# Editing a minibinder against a DUF6036 domain-containing protein

The target is a DUF6036 domain-containing protein from the FCB group.

Target sequence: MGNIFNDDFQDFLKSFNECDVEYILVGGYSVILHGYSRTTGDMDIWVRKTKGNYQKIANAFEQFGMPLFDMTEENFLSNPAFDVFTFGRVPVSIDLITKLKGLEFDKAYQNAADYVVEGLKIRLIHYKDLIKAKKAAGRPRDINDIENLENSSD

Starting binder: QEREILKFSNGEDFLPRQIERFYRYADKLLGFSEEDFTPEEREFFDEKRAYGIELIGLLERGELTQDEAMDFFSIVRLFRRLYRRIRRRRQ

Predicted complex (target, then binder):
């Protein structure tokens, strides 16, 4: 099986890894990696909301070659209107998430594990945390993901 | 008078650095021989180089849209990736 990440997503994650960004892969790609093969559009990355991590993210964006747009330090750290920042367009649409309903970053990061896909290291959300996040979100897609993830464990 | 710089929150040097990277990787790719490229890679490089130069022209006239800026940054990343792929093949 080939790599599920397109070339830009792979380069983006490599830049995050090389700059030591504290992140957890979540959302549709994490569902695929936990065993439910389905299509997904964007890549969802949950990042630690700290000044130090913001600087690492900014460095990674510089290395990758992506503008920050309105993701200023203030908007990232202090503006309650922003809990997600979207970059690029399909197929390179990337959501950086600073808050995930039902979970706390520090605990989820401690639970997460490094997963290697074709030489690409990824900090993957723990299975139980993924299920918890999907239950808290509760959208039809999330319910479908839960059902299929639990069935594929057979 | 002054070149209009799109506001990206990355700092004043971001866009000039991306333009420098565009030309740097284009020069590296031009340094490979014809045999180092597949026909598809060569067509891709020629097409995207012409487009990237056009986008720099739009920027200098203050006419670059956000979507076009994203195209430009994507070309820079694509050139970096193409360069690395050909370099690895030559090892």
């Amino acid at each position: 099986m080939g790599n599920i990440f397109n070339d830009d997503f792979q380069d983006f994650l490599k830049s995050f890894n090389e700059c030591d960004v504290e992140y957890i892969l979540v959302g549709g790609y994490s569902v695929i990696l936990h065993g439910y093969s389905r299509t997904t559009g964007d890549m969802d990355i949950w990042v630690r909301k700290t000044k130090g991590n913001y600087q690492k993210i900014a460095n990674a964006f510089e290395q990758f070659g992506m503008p920050l747009f309105d993701m200023t330090e203030e908007n990232f750290l202090s503006n309650p209107a922003f809990d997600v920042f979207t970059f690029g367009r399909v197929p390179v649409s990337i959501d950086l998430i600073t808050k995930l309903k039902g979970l706390e970053f520090d605990k989820a990061y401690q639970n997460a594990a490094d997963y290697v896909v074709e030489g690409l290291k990824i900090r993957l959300i723990h299975y139980k945390d993924l299920i918890k996040a999907k239950k808290a979100a509760g959208r039809p897609r999330d319910i479908n993901d839960i059902e299929n993830l639990e069935n594929s464990s057979d | 008078q002054e070149r209009e710089i799109l506001k990206f929150s990355n700092g004043e040097d971001f866009l000039p650095r991306q333009i420098e990277r565009f030309y740097r990787y284009a020069d590296k790719l031009l340094g490979f021989s014809e045999e180092d490229f597949t026909p598809e890679e060569r067509e891709f490089f020629d097409e995207k180089r012409a487009y990237g130069i056009e986008l720099i022209g739009l920027l200098e006239r203050g006419e670059l849209t956000q979507d076009e800026a994203m195209d430009f940054f994507s070309i820079v990343r694509l050139f970096r990736r193409l360069y690395r792929r050909i370099r690895r093949r030559r090892q």

All structures and binding changes here are predicted by a computational model, not measured.

## Arg17 to Gln

As long as Arg17 to Gln is included, the binder is predicted to track the starting design, our first template, closely. Arg17, in the binder's first helix, forms a salt bridge with target Glu62. Gln instead hydrogen-bonds to Glu62 and packs against it, which may compensate, even though binder Arg21 also loses its bridge to that residue. The template keeps Arg17.

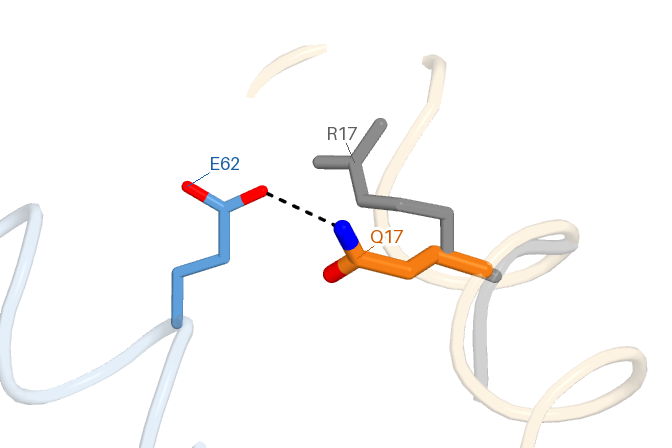
Arg17 to Gln beside target Glu62, with the old side chain gray, the new one orange and target residues blue. Each close-up shows one of several predicted models, with close polar atoms joined by dashes; some don't hold up in repeat predictions, and the text doesn't count them.

## Phe14 to Tyr and Arg21 to His

Phe14 to Tyr with Arg21 to His leaves the predicted hold on the target far looser than the template's. In the first helix, Phe14 lies against the target's Gly65, Met66 and Pro67 loop, while Arg21 binds both the side chain and backbone of target Glu62. Tyr adds a polar hydroxyl, and His is shorter and mostly uncharged. Either could hurt, but the variant has no reliable pose to inspect. Both are dropped.

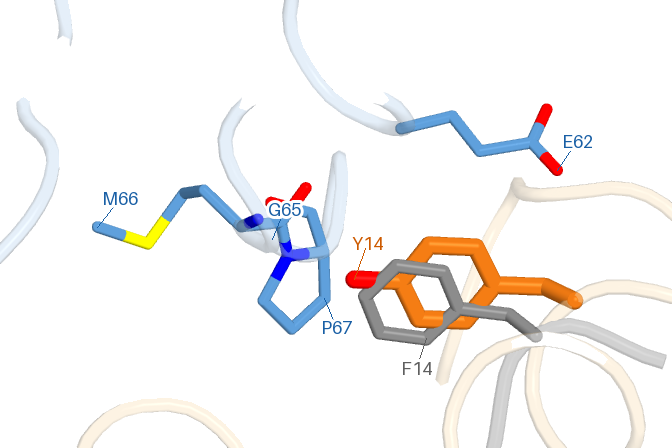
Phe14 to Tyr, with target Glu62, Gly65, Met66 and Pro67.

## Arg87 to Lys

The modelled interaction of the Arg87 to Lys variant gains strength over the template. Neither side chain makes steady contact with the target from this spot late in the third helix, so the contacts don't explain the gain. This variant becomes the template.

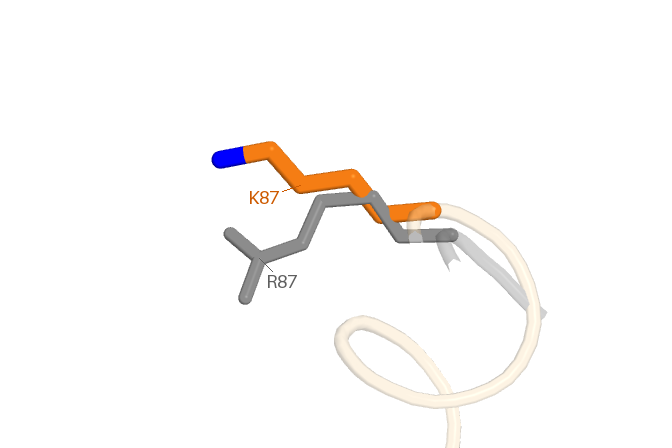
Arg87 to Lys, with no target residue near enough to draw.

## Gly11 to Leu

With Gly11 to Leu, the binder is expected to perform much like the template. Gly11, in the first helix, has no steady contact, whereas Leu rests on target Pro67. However, binder Phe8 leaves Pro67, and binder Ser9 lets go of target Phe69 and Thr72. It looks like an even trade, and the edit is set aside.

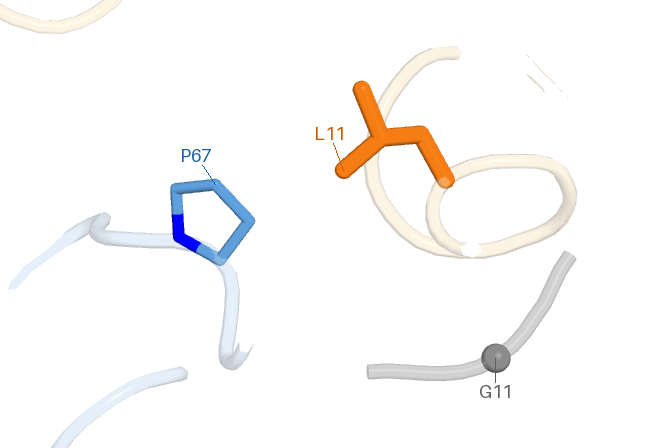
Gly11 to Leu by target Pro67, with the old binder laid onto the new pose.

## Gln66 to Ile

Gln66 to Ile greatly loosens the predicted hold relative to the template. Gln66, in the third helix, packs against target Phe69. A greasy Ile might seem a good partner for that ring, but its branch near the backbone may fit poorly. With no trustworthy pose, that remains a guess. Gln66 stays.

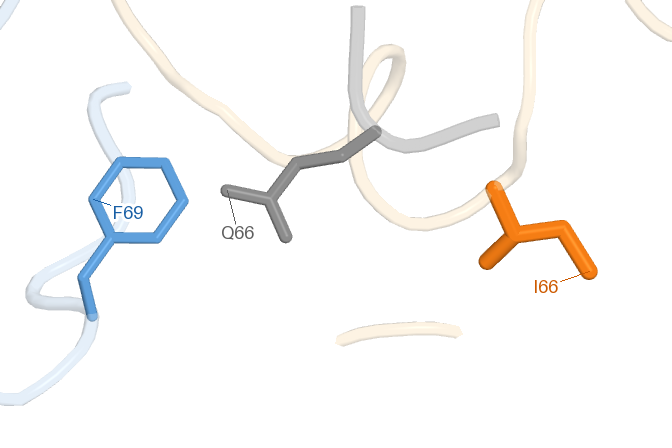
Gln66 to Ile by target Phe69, with the variant laid onto the earlier design's pose.

## Phe8 to Asp and Gln66 to Ile

The variant combining Phe8 to Asp with Gln66 to Ile loses much of the template's predicted strength. Phe8, in the loop before the first helix, covers target Pro67 and Phe69, so both edits alter neighbors of Phe69. No dependable pose emerges, and since Ile66 is already costly alone, this says little about Asp8. Neither is kept.

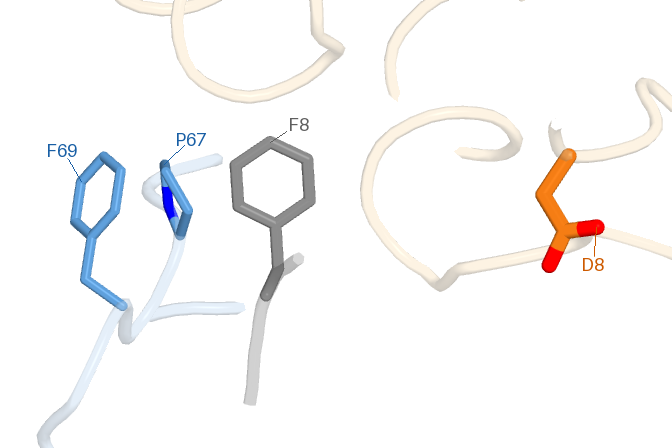
Phe8 to Asp by target Pro67 and Phe69, with the variant laid onto the earlier design's pose.

## Phe8 to Asp

Carrying Phe8 to Asp alone, the binder is predicted to underperform the template by a wide margin. The ring that covered target Pro67 and Phe69 gives way to a negative charge near target Glu62, where repulsion is likely. Binder Leu6 takes over the packing, but binder Ser9 and Asn10 each lose a hydrogen bond to the target's backbone. Phe8 stays.

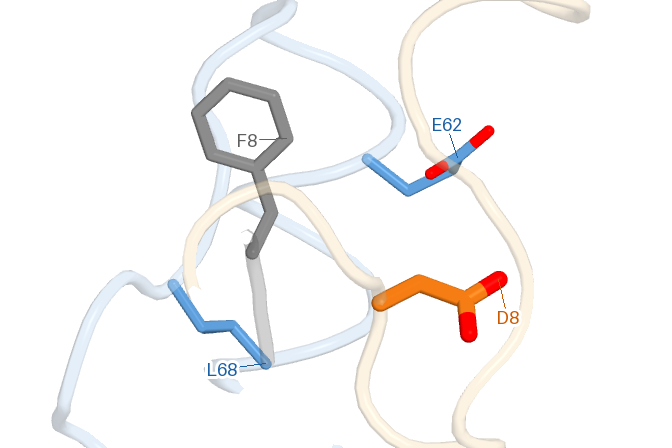
Phe8 to Asp with target Glu62 and Leu68, the old binder laid onto the new pose.

## Ser9 to Gln

Ser9 to Gln leaves the computed grip looser than the template's. At the start of the first helix, Ser9 nestles against target Leu68 and Thr72 and hydrogen-bonds to the backbone of target Phe69. Gln makes no steady contact, perhaps because it is too long for so close an approach. The salt bridge to target Arg89 also shifts from binder Asp71 to Asp67. The edit is dropped.

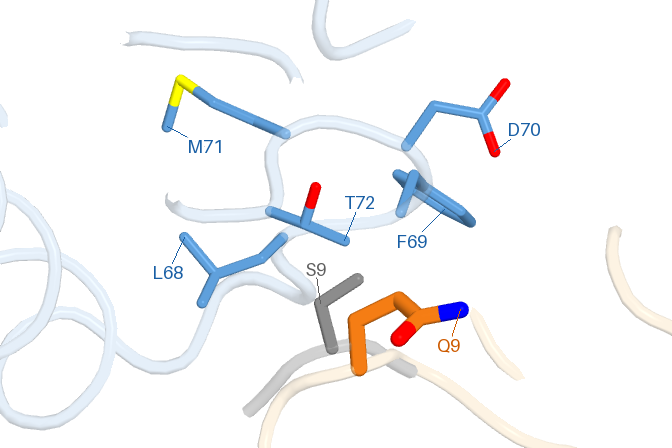
Ser9 to Gln, with target Leu68, Phe69, Asp70, Met71 and Thr72.

## Met70 to Phe

The predicted interaction of the Met70 to Phe variant loses strength against the template. From the third helix, Met70 packs against target Met66, Pro67 and Phe69. Phe keeps the Met66 contact but trades the others for target Gly88 and Arg89, and binder Phe8 slips off Phe69. A flexible chain probably follows this surface better than a rigid ring. Met70 stays.

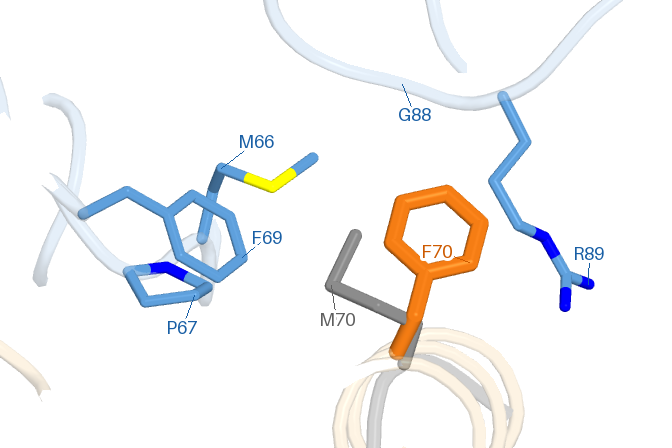
Met70 to Phe among target Met66, Pro67, Phe69, Gly88 and Arg89.

## Arg3 to Asn and Ser74 to Ala

With Arg3 to Asn and Ser74 to Ala, the binder is expected to stay level with the template. Neither position, in the opening loop and third helix respectively, steadily touches the target before or after. Elsewhere, small gains and losses appear to cancel: binder Asp67 gains a bridge to target Arg89, for instance, while binder Gln66 leaves target Phe69. The template is unchanged.

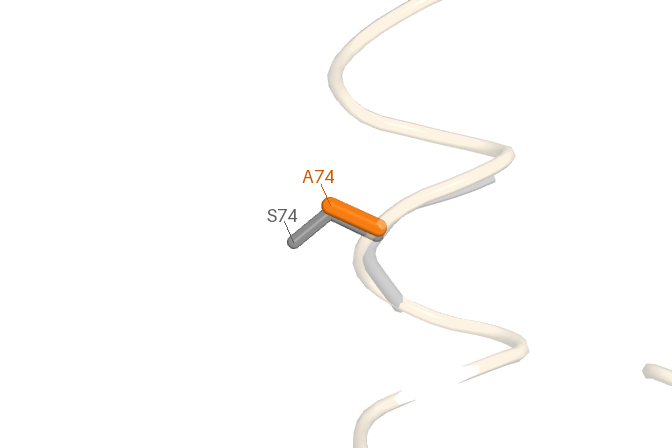
Ser74 to Ala, with no target residue close enough to show.

## Arg17 to His

Arg17 to His makes the modelled hold far looser than the template's. His still touches target Glu62, but the salt bridge is gone. Binder Arg21 also loses both its links to Glu62, bonding instead to the backbone of target Gln63. Since Gln is tolerated at position 17, charge alone seems not to be the issue; the missing hydrogen bond may matter more. Arg17 stays.

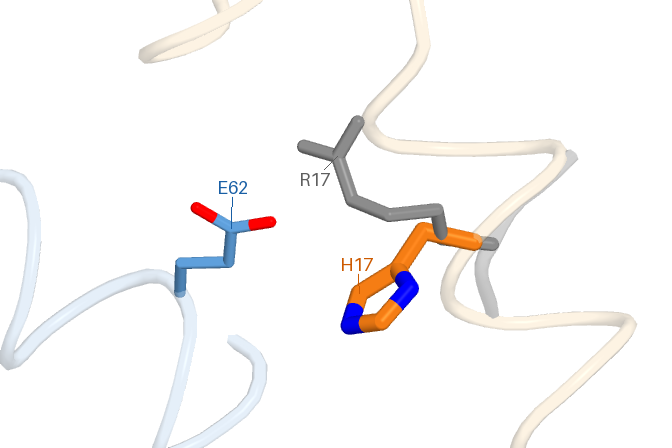
Arg17 to His beside target Glu62.

## Pro16 to Lys

The Pro16 to Lys variant gains predicted strength over the template. Neither residue makes steady target contact. Binder Asp67 gains a bridge to target Arg89, while binder Ser9 and Asn10 shed some contacts. Proline interrupts a helix's backbone hydrogen bonding, so removing it may steady the first helix, which carries Phe14, Arg17 and Arg21. This is the new template, with Lys16 and Lys87.

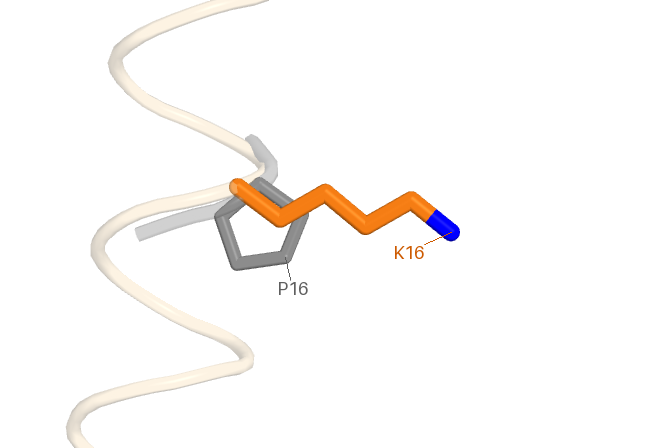
Pro16 to Lys, with no target residue within drawing range.

## Gly11 to Leu on the Lys16 template

With Gly11 to Leu added, the binder is predicted to match the template closely. Leu again supplies the contact with target Pro67 that Gly lacks, and binder Met70 reaches target Arg89. In exchange, binder Phe8 leaves both Pro67 and Phe69, suggesting that Leu11 replaces its packing more than adding to it. The edit is not adopted here.

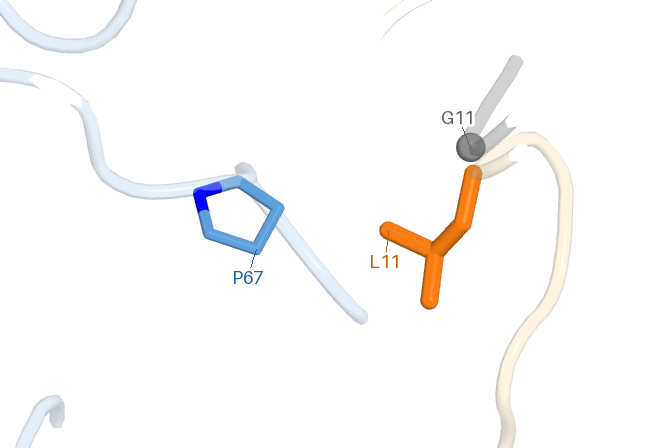
Gly11 to Leu next to target Pro67.

## Phe14 to Leu and Arg17 to Val

Together, Phe14 to Leu and Arg17 to Val leave the expected hold far looser than the template's. Leu offers less surface for the target's Gly65 to Pro67 stretch, and Val can neither bridge nor hydrogen-bond to target Glu62. The pose is too uncertain to confirm either idea, and the blame cannot be divided. Both are dropped.

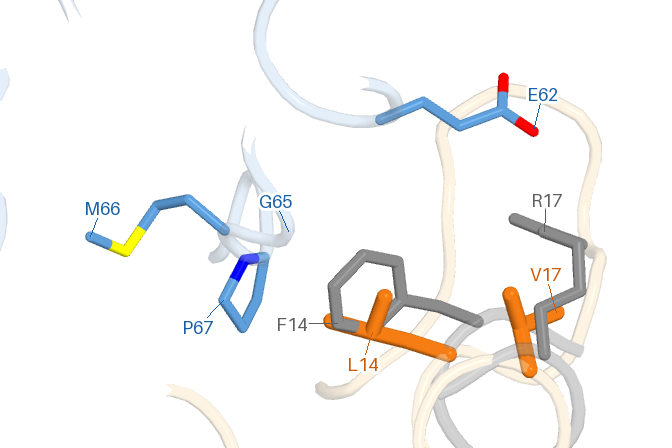
Phe14 to Leu and Arg17 to Val, with target Glu62, Gly65, Met66 and Pro67.

## Gly11 to Leu and Arg24 to Glu

The modelled interaction of the variant with Gly11 to Leu and Arg24 to Glu gains strength over the template. As before, Leu11 settles on target Pro67, binder Phe8 withdraws and binder Met70 reaches target Arg89. Position 24, in the first helix, has no steady target contact as Arg or Glu.

Leu11 alone makes little difference on this template, which points to Glu24 or the combination. Glu24 might steady its helix by pairing with nearby binder arginines, but it is never tried alone. Both edits are kept.

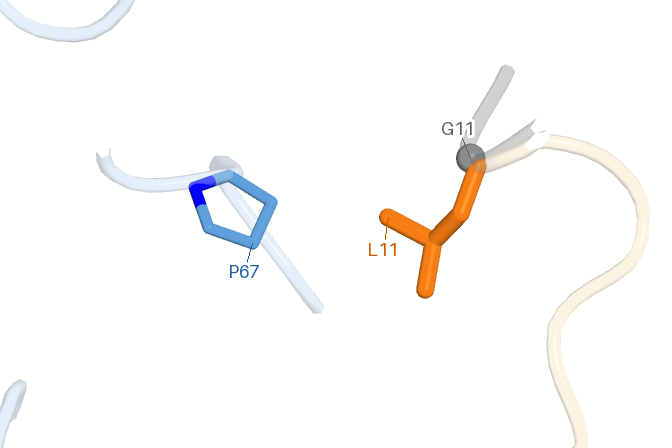
Gly11 to Leu against target Pro67.

## What this target wants from a binder

The best design carries Gly11 to Leu, Pro16 to Lys, Arg24 to Glu and Arg87 to Lys. It is predicted to bind far better than the starting design, with a confidently modelled interface.

Final binder: QEREILKFSNLEDFLKRQIERFYEYADKLLGFSEEDFTPEEREFFDEKRAYGIELIGLLERGELTQDEAMDFFSIVRLFRRLYRRIKRRRQ

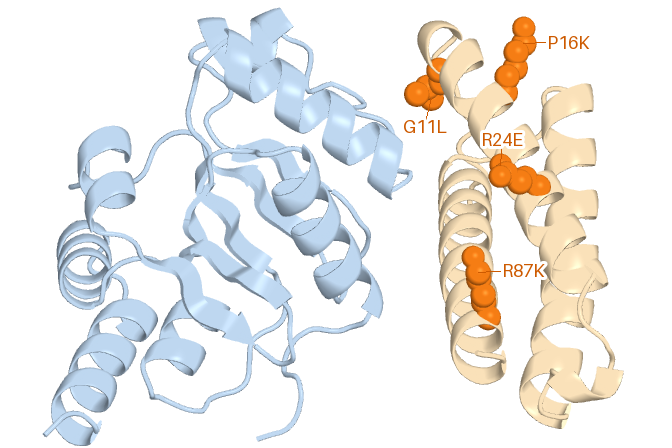
The final complex, with the target pale blue, the binder pale orange and side chains that differ from the start as orange spheres.

The predictions favor hydrophobic cover for the target's Gly65 to Phe69 loop. Binder Leu11, Phe14 and Phe73 meet at target Pro67, while flexible Met70 spans target Met66, Phe69, Gly88 and Arg89.

Around that patch, they favor long polar side chains and complementary charges. Binder Arg17 and Arg21 hold target Glu62, with Gln tolerated at 17. Other contacts persist without being tested by edits: binder Arg77 and Arg81 bridge to target Asp8, Arg81 also to target Asp11, and binder Asp71 to target Arg89. Binder Arg80 hydrogen-bonds to the target's backbone at Gln63 and Phe64.

The predictions disfavor Asp at binder position 8, Gln at 9, His at 17, Ile at 66 and Phe at 70, as well as Tyr14 with His21 and Leu14 with Val17. Finally, they reward looking beyond the interface: every step forward includes an edit with no steady target contact, such as removing the proline from the first helix.